The nanobody in this run covered a surface of the anti-sigma-V factor RsiV, from Bacillales, built largely of loops and strand residues, where histidines, tyrosines and leucines mix with glutamates. Every structure and outcome here was computed, with each sequence change judged by how a prediction model rated the interface, and nothing was measured.

Target sequence, possibly a single domain: MKVSFPLPVQTIRFQAEGVRVYAPAVSGLTDSNVQNKINQTIEMQTKTLMNEQGYPKQASNLEMTGSYEIKTNQRAVLSLCLRNYAYIQGHAHGLTIIRSLTANTATGRFYLLHELFKPGSEYVTKISELIRIQIKERELPLLEPFAGIWPDQEFYISDKALVIYFQAYEITPYYVGLPMFPIPVYTLHNLIEEKSPLGAMLAE

Starting nanobody, numbered sequentially rather than by an antibody scheme: QVQLVESGGGLVQAGGSLRLSCAASGFTIRYAYVAWYRQAPGKEREWVAAITGYTGRTKYADSVKGRFTISRDNAKNTVYLQMNSLKPEDTAVYYCYVSSEDDYWGQGTQVTVSA

The predicted pose of the binder on its target:
Amino acid sequence: MKVSFPLPVQTIRFQAEGVRVYAPAVSGLTDSNVQNKINQTIEMQTKTLMNEQGYPKQASNLEMTGSYEIKTNQRAVLSLCLRNYAYIQGHAHGLTIIRSLTANTATGRFYLLHELFKPGSEYVTKISELIRIQIKERELPLLEPFAGIWPDQEFYISDKALVIYFQAYEITPYYVGLPMFPIPVYTLHNLIEEKSPLGAMLAE
Amino acid sequence: QVQLVESGGGLVQAGGSLRLSCAASGFTIRYAYVAWYRQAPGKEREWVAAITGYTGRTKYADSVKGRFTISRDNAKNTVYLQMNSLKPEDTAVYYCYVSSEDDYWGQGTQVTVSA
């Protein structure tokens, strides 16, 4: 039995008064346990994000809109972003949070940033330096001097790029939004764990 | 309306401890950038510590690392600065700063550390 990429993606809806949140579910995997694990993880993460942004505890005062983007669906790698906007009445503005998920669809394993790299590699230092160059070139306003990324900084994979991003207010003022820093995978090739989802992007 | 109220300052002997509080209204601190700054007489305002919004990650100036801890209580919409092993050099007015759509500053709370 063969798996064909990209995997089919269906939209799951979580709806209530003032709340409209969409999340993906994948199909077309031959191992139903792996498929269920992936879809259950995405659902759990979607519901957790909704809860963190006020649903259902603040439901009477809440407007919430959630969407998703598939960033990679190739080479047994699924990388996606859940984008969730929430506004609580009486607050100065709403807030968008992006939660990203990256999985190997052959195993159903989800990955943190450090798991994309060889143990003991200096990926934090290398990625932080590449981001500092982009901050300078783009003249991004910063809330404080950039101290580098955390070992498990939020990321997604978009084809041949590792995209590191920060939530609103993490390193930049609100009007900048969520700053994103694409890094070509070839610049990291010697640090990458070859069996990881990022290693899969090194191939032609 | 964003409002920031600092408290917890005072006079303390060197080696002592204080906990500063910054209570916020008009936004949820869970998702904001919140920092403490300090300003000694005749000096420029100095960044001390920050807690970043959604992730809750913390950062510290080198001069306070290991002595100061920033934390937050989302239920009380309040950020704290626990200051231990205080030195006379820590004497300053401490300001709570929030970055949101605009920048907001508290009015400050005095910390005085006697020798």

The first mutant was Arg30→Lys/Lys59→Ile/Glu101→Leu. In the binder, Arg30 had hydrogen-bonded to the backbone of target Glu52, Lys59 had touched target Trp150 and formed a salt bridge with Glu144, and Glu101 had rested against target His93. The combination was predicted to destabilize the complex severely. No reliable pose emerged; the lost salt bridge was one possible cause.

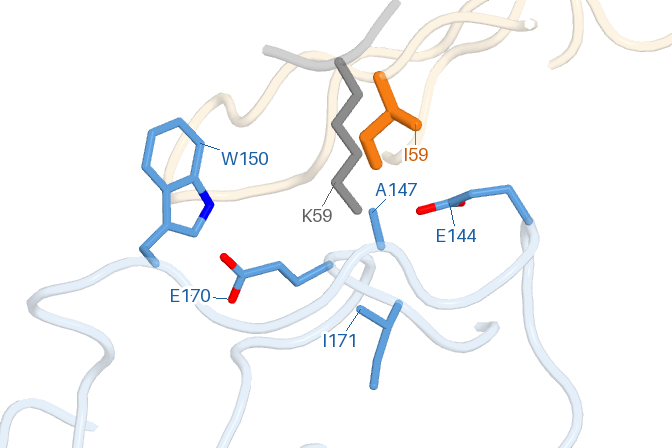
Lys59→Ile near target Glu144 and Trp150, with the old side chain gray, the new one orange and target residues blue. Throughout, dashed lines are the polar contacts of just the one model drawn; some don't hold up in repeat predictions, and the text doesn't count them.

Next came Tyr31→Phe/Tyr54→Pro/Thr58→Ile. Tyr31, in CDR1, had touched target Leu95 and bonded to the Glu52 backbone. Tyr54, in CDR2, had bonded to target Glu52 and Arg99 and lain against Ile97 and Gln167, while Thr58 had no lasting contact. The mutant scored below the starting design and could not be placed with confidence. Both tyrosine hydroxyls were gone, and proline may have strained CDR2.

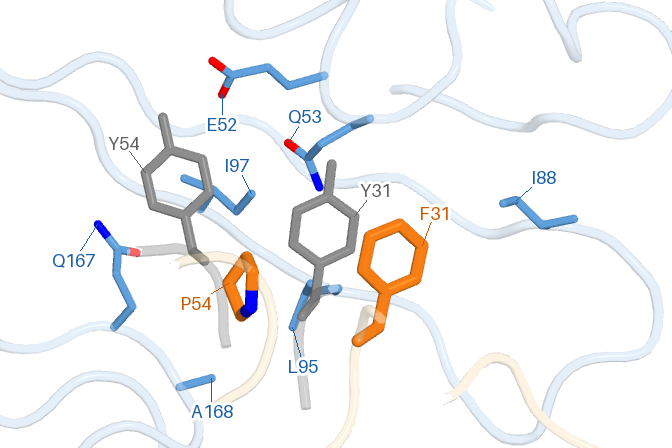
Tyr54→Pro and Tyr31→Phe beside target Glu52, Leu95, Ile97 and Gln167.

Tyr33→Phe/Tyr97→Gln/Ser99→Glu changed the binder's residues around target Leu143. Tyr33 had lain against Leu143, Glu144 and Tyr169 and hydrogen-bonded to Glu144; Ser99 had touched Leu143, and Tyr97 had grazed it. The modelled interaction became much weaker, with no dependable pose. Removing a hydroxyl and adding a negative charge near target Glu144 could each have contributed.

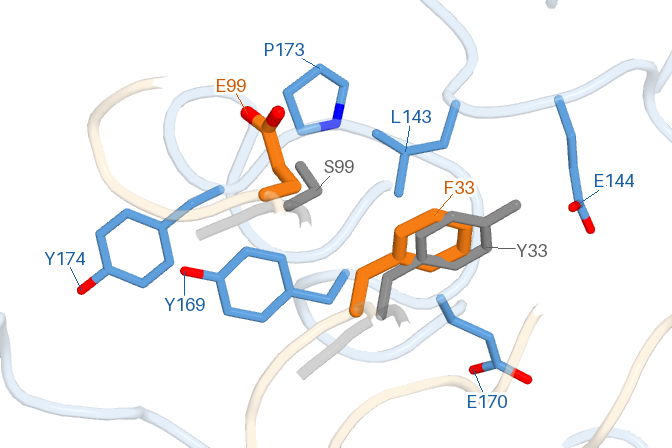
Tyr33→Phe and Ser99→Glu near target Leu143, Glu144 and Tyr169.

In Gly26→Leu/Tyr33→Glu/Tyr54→Arg, two of the same tyrosines were replaced along with a glycine whose backbone had bonded to that of target Ala92. This was expected to hurt badly, and the placement was again uncertain. A glutamate at position 33 would lose the ring and might repel target Glu144.

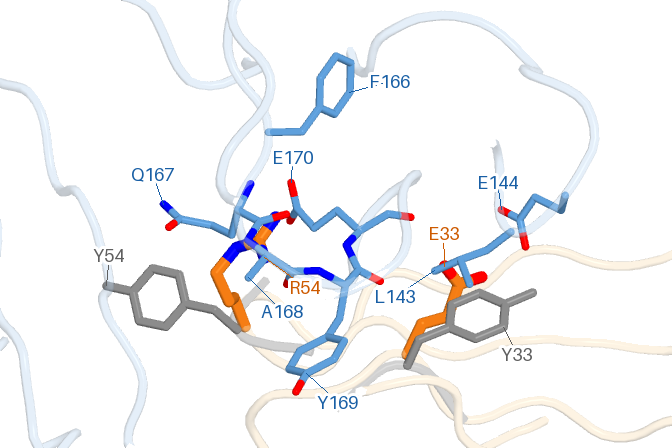
Tyr54→Arg and Tyr33→Glu overlaid on the earlier design's pose, near target Leu143, Glu144, Gln167 and Tyr169.

Tyr31→Asn/Tyr54→Ser exchanged both binder tyrosines that reached target Glu52 for small polar residues. It scored far below the starting design. Without a trustworthy pose, one could only suspect that too much contact had been removed with nothing to replace it.

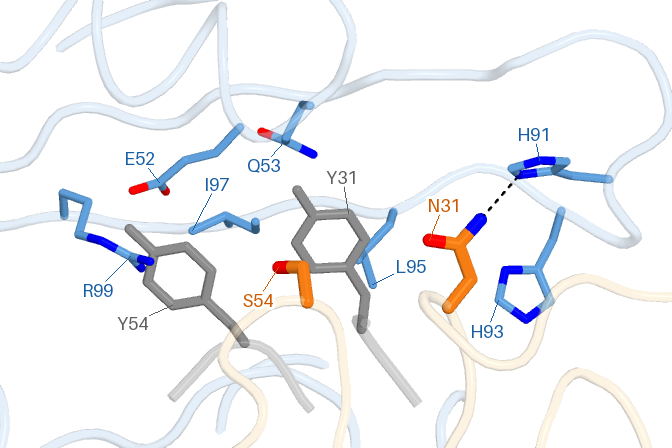
Tyr31→Asn and Tyr54→Ser near target Glu52, Leu95, Ile97 and Arg99.

Arg30→Thr/Ala32→Leu/Tyr54→Ser also replaced two binder residues touching target Glu52, together with an alanine that only brushed target Tyr169. It was predicted to stabilize the complex and became the current lead. Leu32 now nestled against target Ala92, His93 and Tyr169, Ser54 bonded to the Ala168 backbone, and Thr30 grazed His91. Binder Tyr31 traded its Glu52 bond for contact with His91, Tyr33 gained a bond to the Leu143 backbone, and Thr55 let go of Glu170. Leucine plausibly filled space that alanine had left empty, although no substitution could be credited alone.

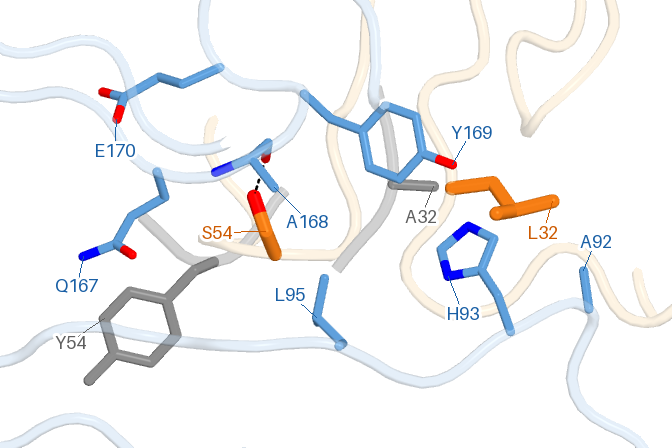
Tyr54→Ser and Ala32→Leu among target Ala92, His93, Ala168 and Tyr169.

Glu101→Leu was then tried by itself, in CDR3, where the current lead's glutamate lay against target Tyr174. The modelled interaction grew stronger, and the substitution was kept. Leu101 touched both His93 and Tyr174, and binder Tyr31 gained a bond to the target Ala92 backbone. A nonpolar side chain probably suited these rings better than a carboxylate, suggesting that the first mutant had suffered from its other substitutions or its different background.

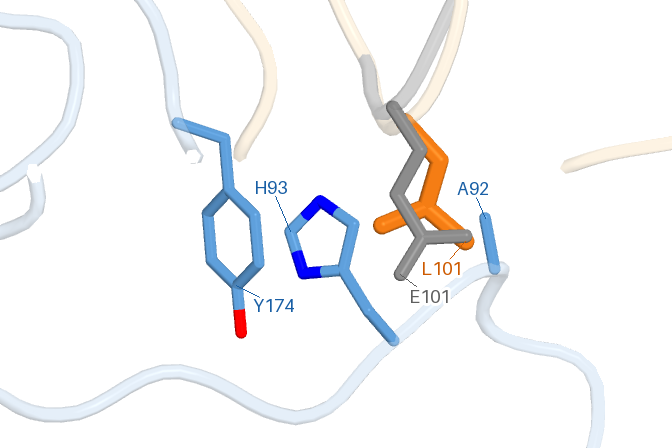
Glu101→Leu beside target His93 and Tyr174.

Tyr33→Lys/Leu101→Phe altered that leucine and the tyrosine bonded to target Leu143 and Glu144. A large destabilization was predicted, and no convincing pose was found. Lysine could not reproduce the tyrosine's flat surface against target Tyr169, and phenylalanine may have been too bulky.

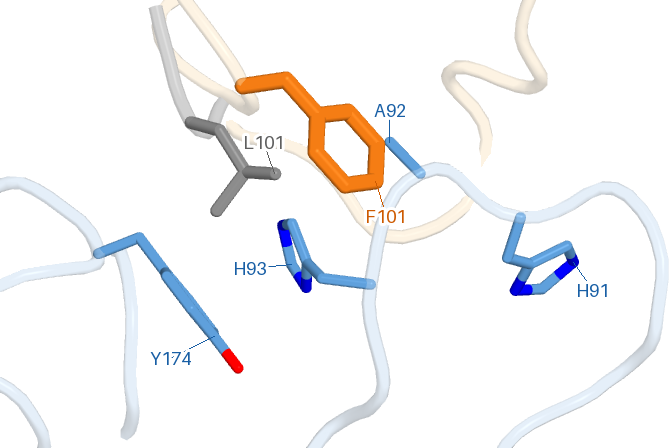
Leu101→Phe overlaid on the earlier design's pose, near target His93 and Tyr174.

Arg57→Lys/Ser99→Ala followed. In the current lead, Arg57 lay on target Trp150 and formed a salt bridge with Glu170, while Ser99 made a backbone hydrogen bond with target Tyr169. The pair scored far below the current lead and gave no reliable placement. Lysine preserved the charge, but perhaps the flat guanidinium was needed to meet a ring and a carboxylate at once; the serine's loss may also have mattered.

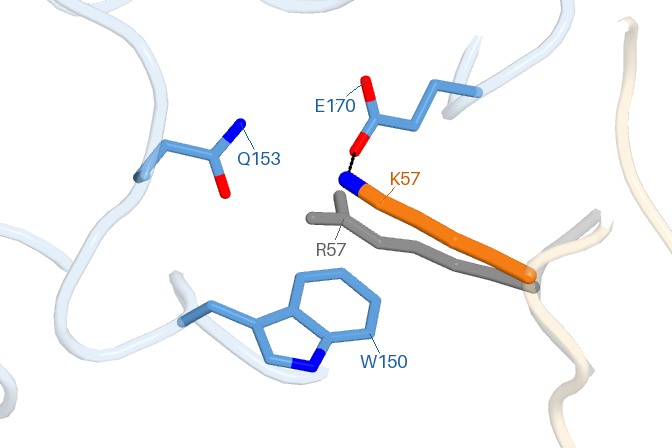
Arg57→Lys near target Trp150, Gln153 and Glu170.

Tyr31→Thr removed a binder residue that touched target His91, His93 and Leu95 and bonded to the backbone of Ala92 and His93. The predicted interaction was essentially unchanged, so the current lead stayed. Threonine retained only the Leu95 contact, implying that the tyrosine's many contacts added little here.

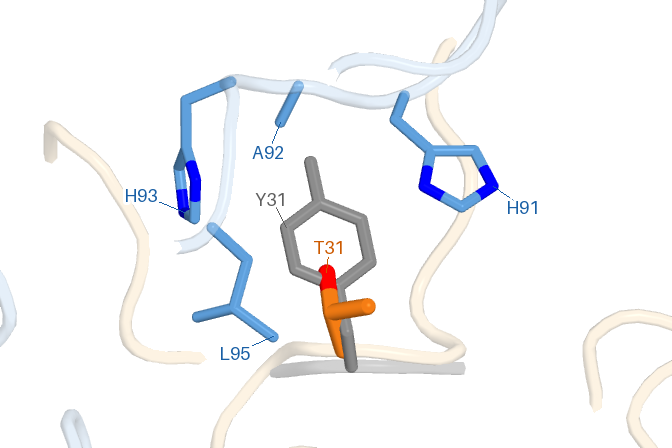
Tyr31→Thr beside target His91, Ala92, His93 and Leu95.

Tyr31→Asn/Thr58→Ile replaced the same tyrosine and a threonine with no steady target contact. The pair was expected to help and was carried forward. Asn31 stayed against target Leu95 and hydrogen-bonded to His91, while Ile58 remained out of contact. Binder Thr30 settled against His91, Ser54 reached Leu95, and framework Tyr37 bonded to the Leu143 backbone, though Thr52 lost its bond to the Tyr169 backbone. The smaller residue may have let the loops seat better, but Ile58 could have acted indirectly. Both substitutions had appeared in poorer mutants, so context seemed to matter.

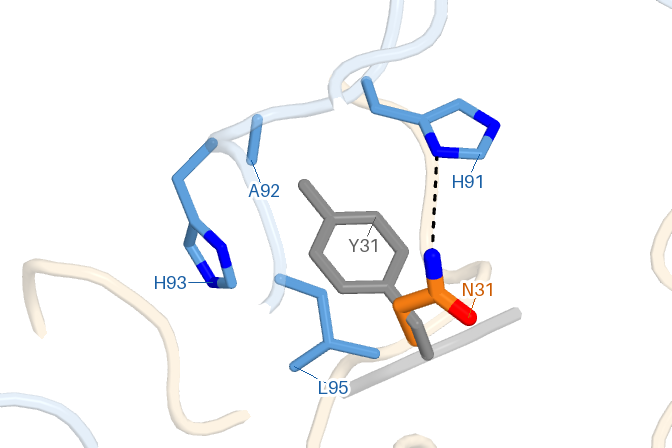
Tyr31→Asn beside target His91, His93 and Leu95.

In Thr28→Glu/Ser100→Met, the binder's threonine had bonded to the backbone of target Gly90, and its serine had lightly contacted Ala92, His93, Tyr169 and Tyr174. The modelled interaction weakened sharply. Glu28 only skimmed Gly90 and His91, Met100 lay against Ala92, and binder Tyr97 gained contact with Leu143. Methionine may have crowded a tight space, or the added charge may have been unwelcome.

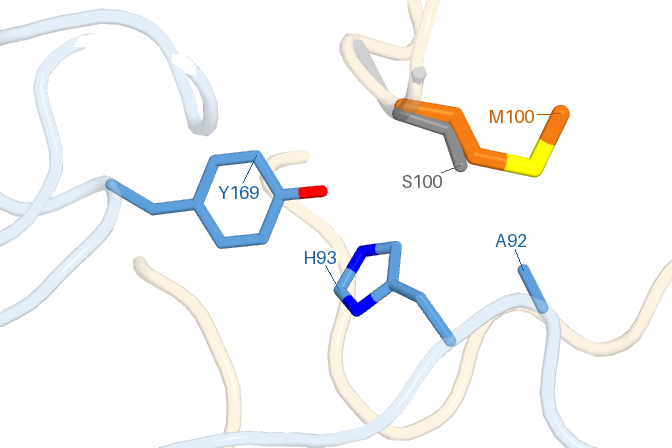
Ser100→Met near target Ala92, His93 and Tyr169.

Asp102→Gly changed a CDR3 residue that had no persistent target contact. It scored level with the current lead and was not adopted. Glycine made no contact either, consistent with a position outside the interface.

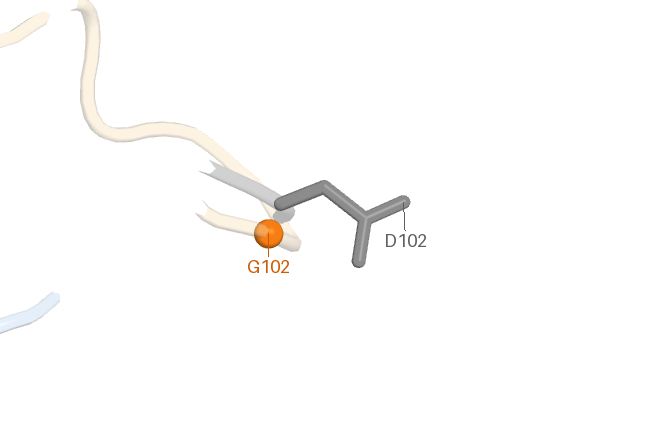
Asp102→Gly, with no target residue close enough to be drawn.

Leu32→Ile/Leu101→Thr replaced the binder leucines flanking target His93, of which Leu32 also touched Tyr169 and Leu101 also touched Tyr174. This was expected to hurt considerably. Ile32 kept the same partners, whereas Thr101 retained Tyr174 but lost His93. The shorter, more polar threonine was a likely cause, though isoleucine's different branching could have contributed.

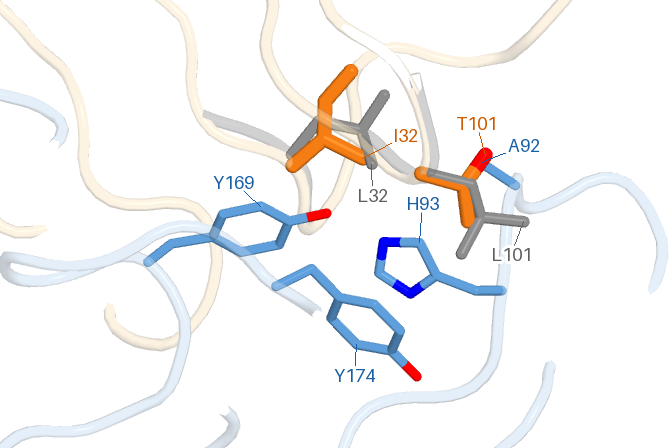
Leu32→Ile and Leu101→Thr among target Ala92, His93, Tyr169 and Tyr174.

Thr28→Asn/Val34→Leu changed the threonine bonded to target Gly90 and a CDR1 valine without steady target contact. The mutant scored above the current lead and replaced it. Asn28 gave up that bond and lay against target His91, while Leu34 stayed off the interface. The contacts did not clearly explain the gain, but they suggested that the Gly90 bond was dispensable.

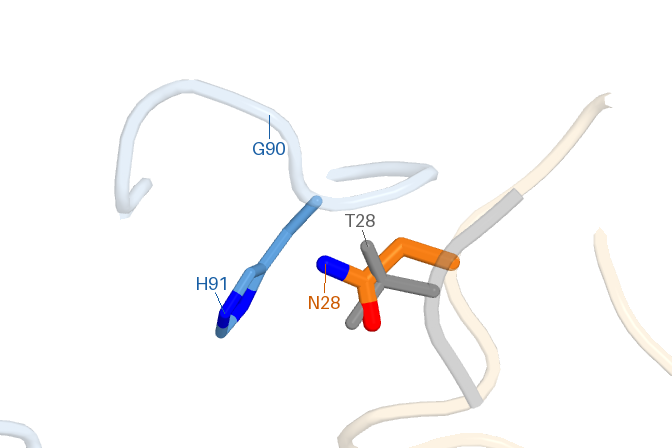
Thr28→Asn beside target Gly90 and His91.

That mutant was the best overall, scoring far above the start with a confidently predicted interface. It carried Thr28→Asn/Arg30→Thr/Tyr31→Asn/Ala32→Leu/Val34→Leu/Tyr54→Ser/Thr58→Ile/Glu101→Leu.

Final sequence: QVQLVESGGGLVQAGGSLRLSCAASGFNITNLYLAWYRQAPGKEREWVAAITGSTGRIKYADSVKGRFTISRDNAKNTVYLQMNSLKPEDTAVYYCYVSSLDDYWGQGTQVTVSA

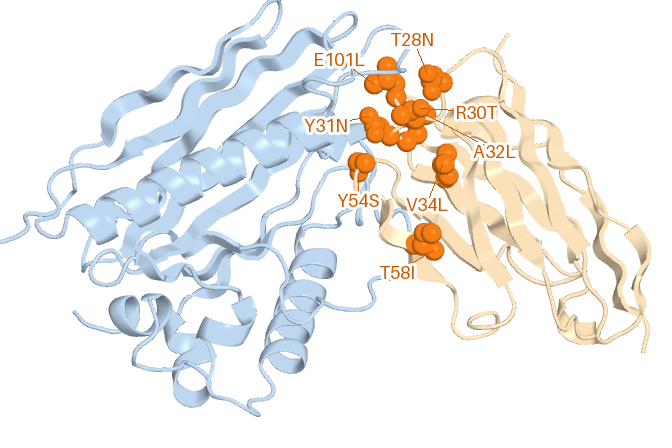
The whole final complex, with the target pale blue, the binder pale orange and side chains that differ from the start shown as orange spheres.

For this target, the predictions favored leucines at binder positions 32 and 101 to cover the patch of target Ala92, His93, Tyr169 and Tyr174; the gain at 101 was the only one shown in isolation. They favored modest, neutral polar residues at 28, 30, 31 and 54, beside target His91, Leu95 and Ala168, provided the rest of the interface supported them. They also favored keeping binder Tyr33 against target Leu143, Glu144 and Tyr169, Arg57 against Trp150 and Glu170, Lys59 paired with Glu144, and serines at 99 and 100. Every mutant altering one of those five was predicted to be much worse, though each carried other substitutions too. With the same caveat, the predictions argued against charge at 33, glutamate at 28 or 99, bulk at 100, and threonine or phenylalanine at 101.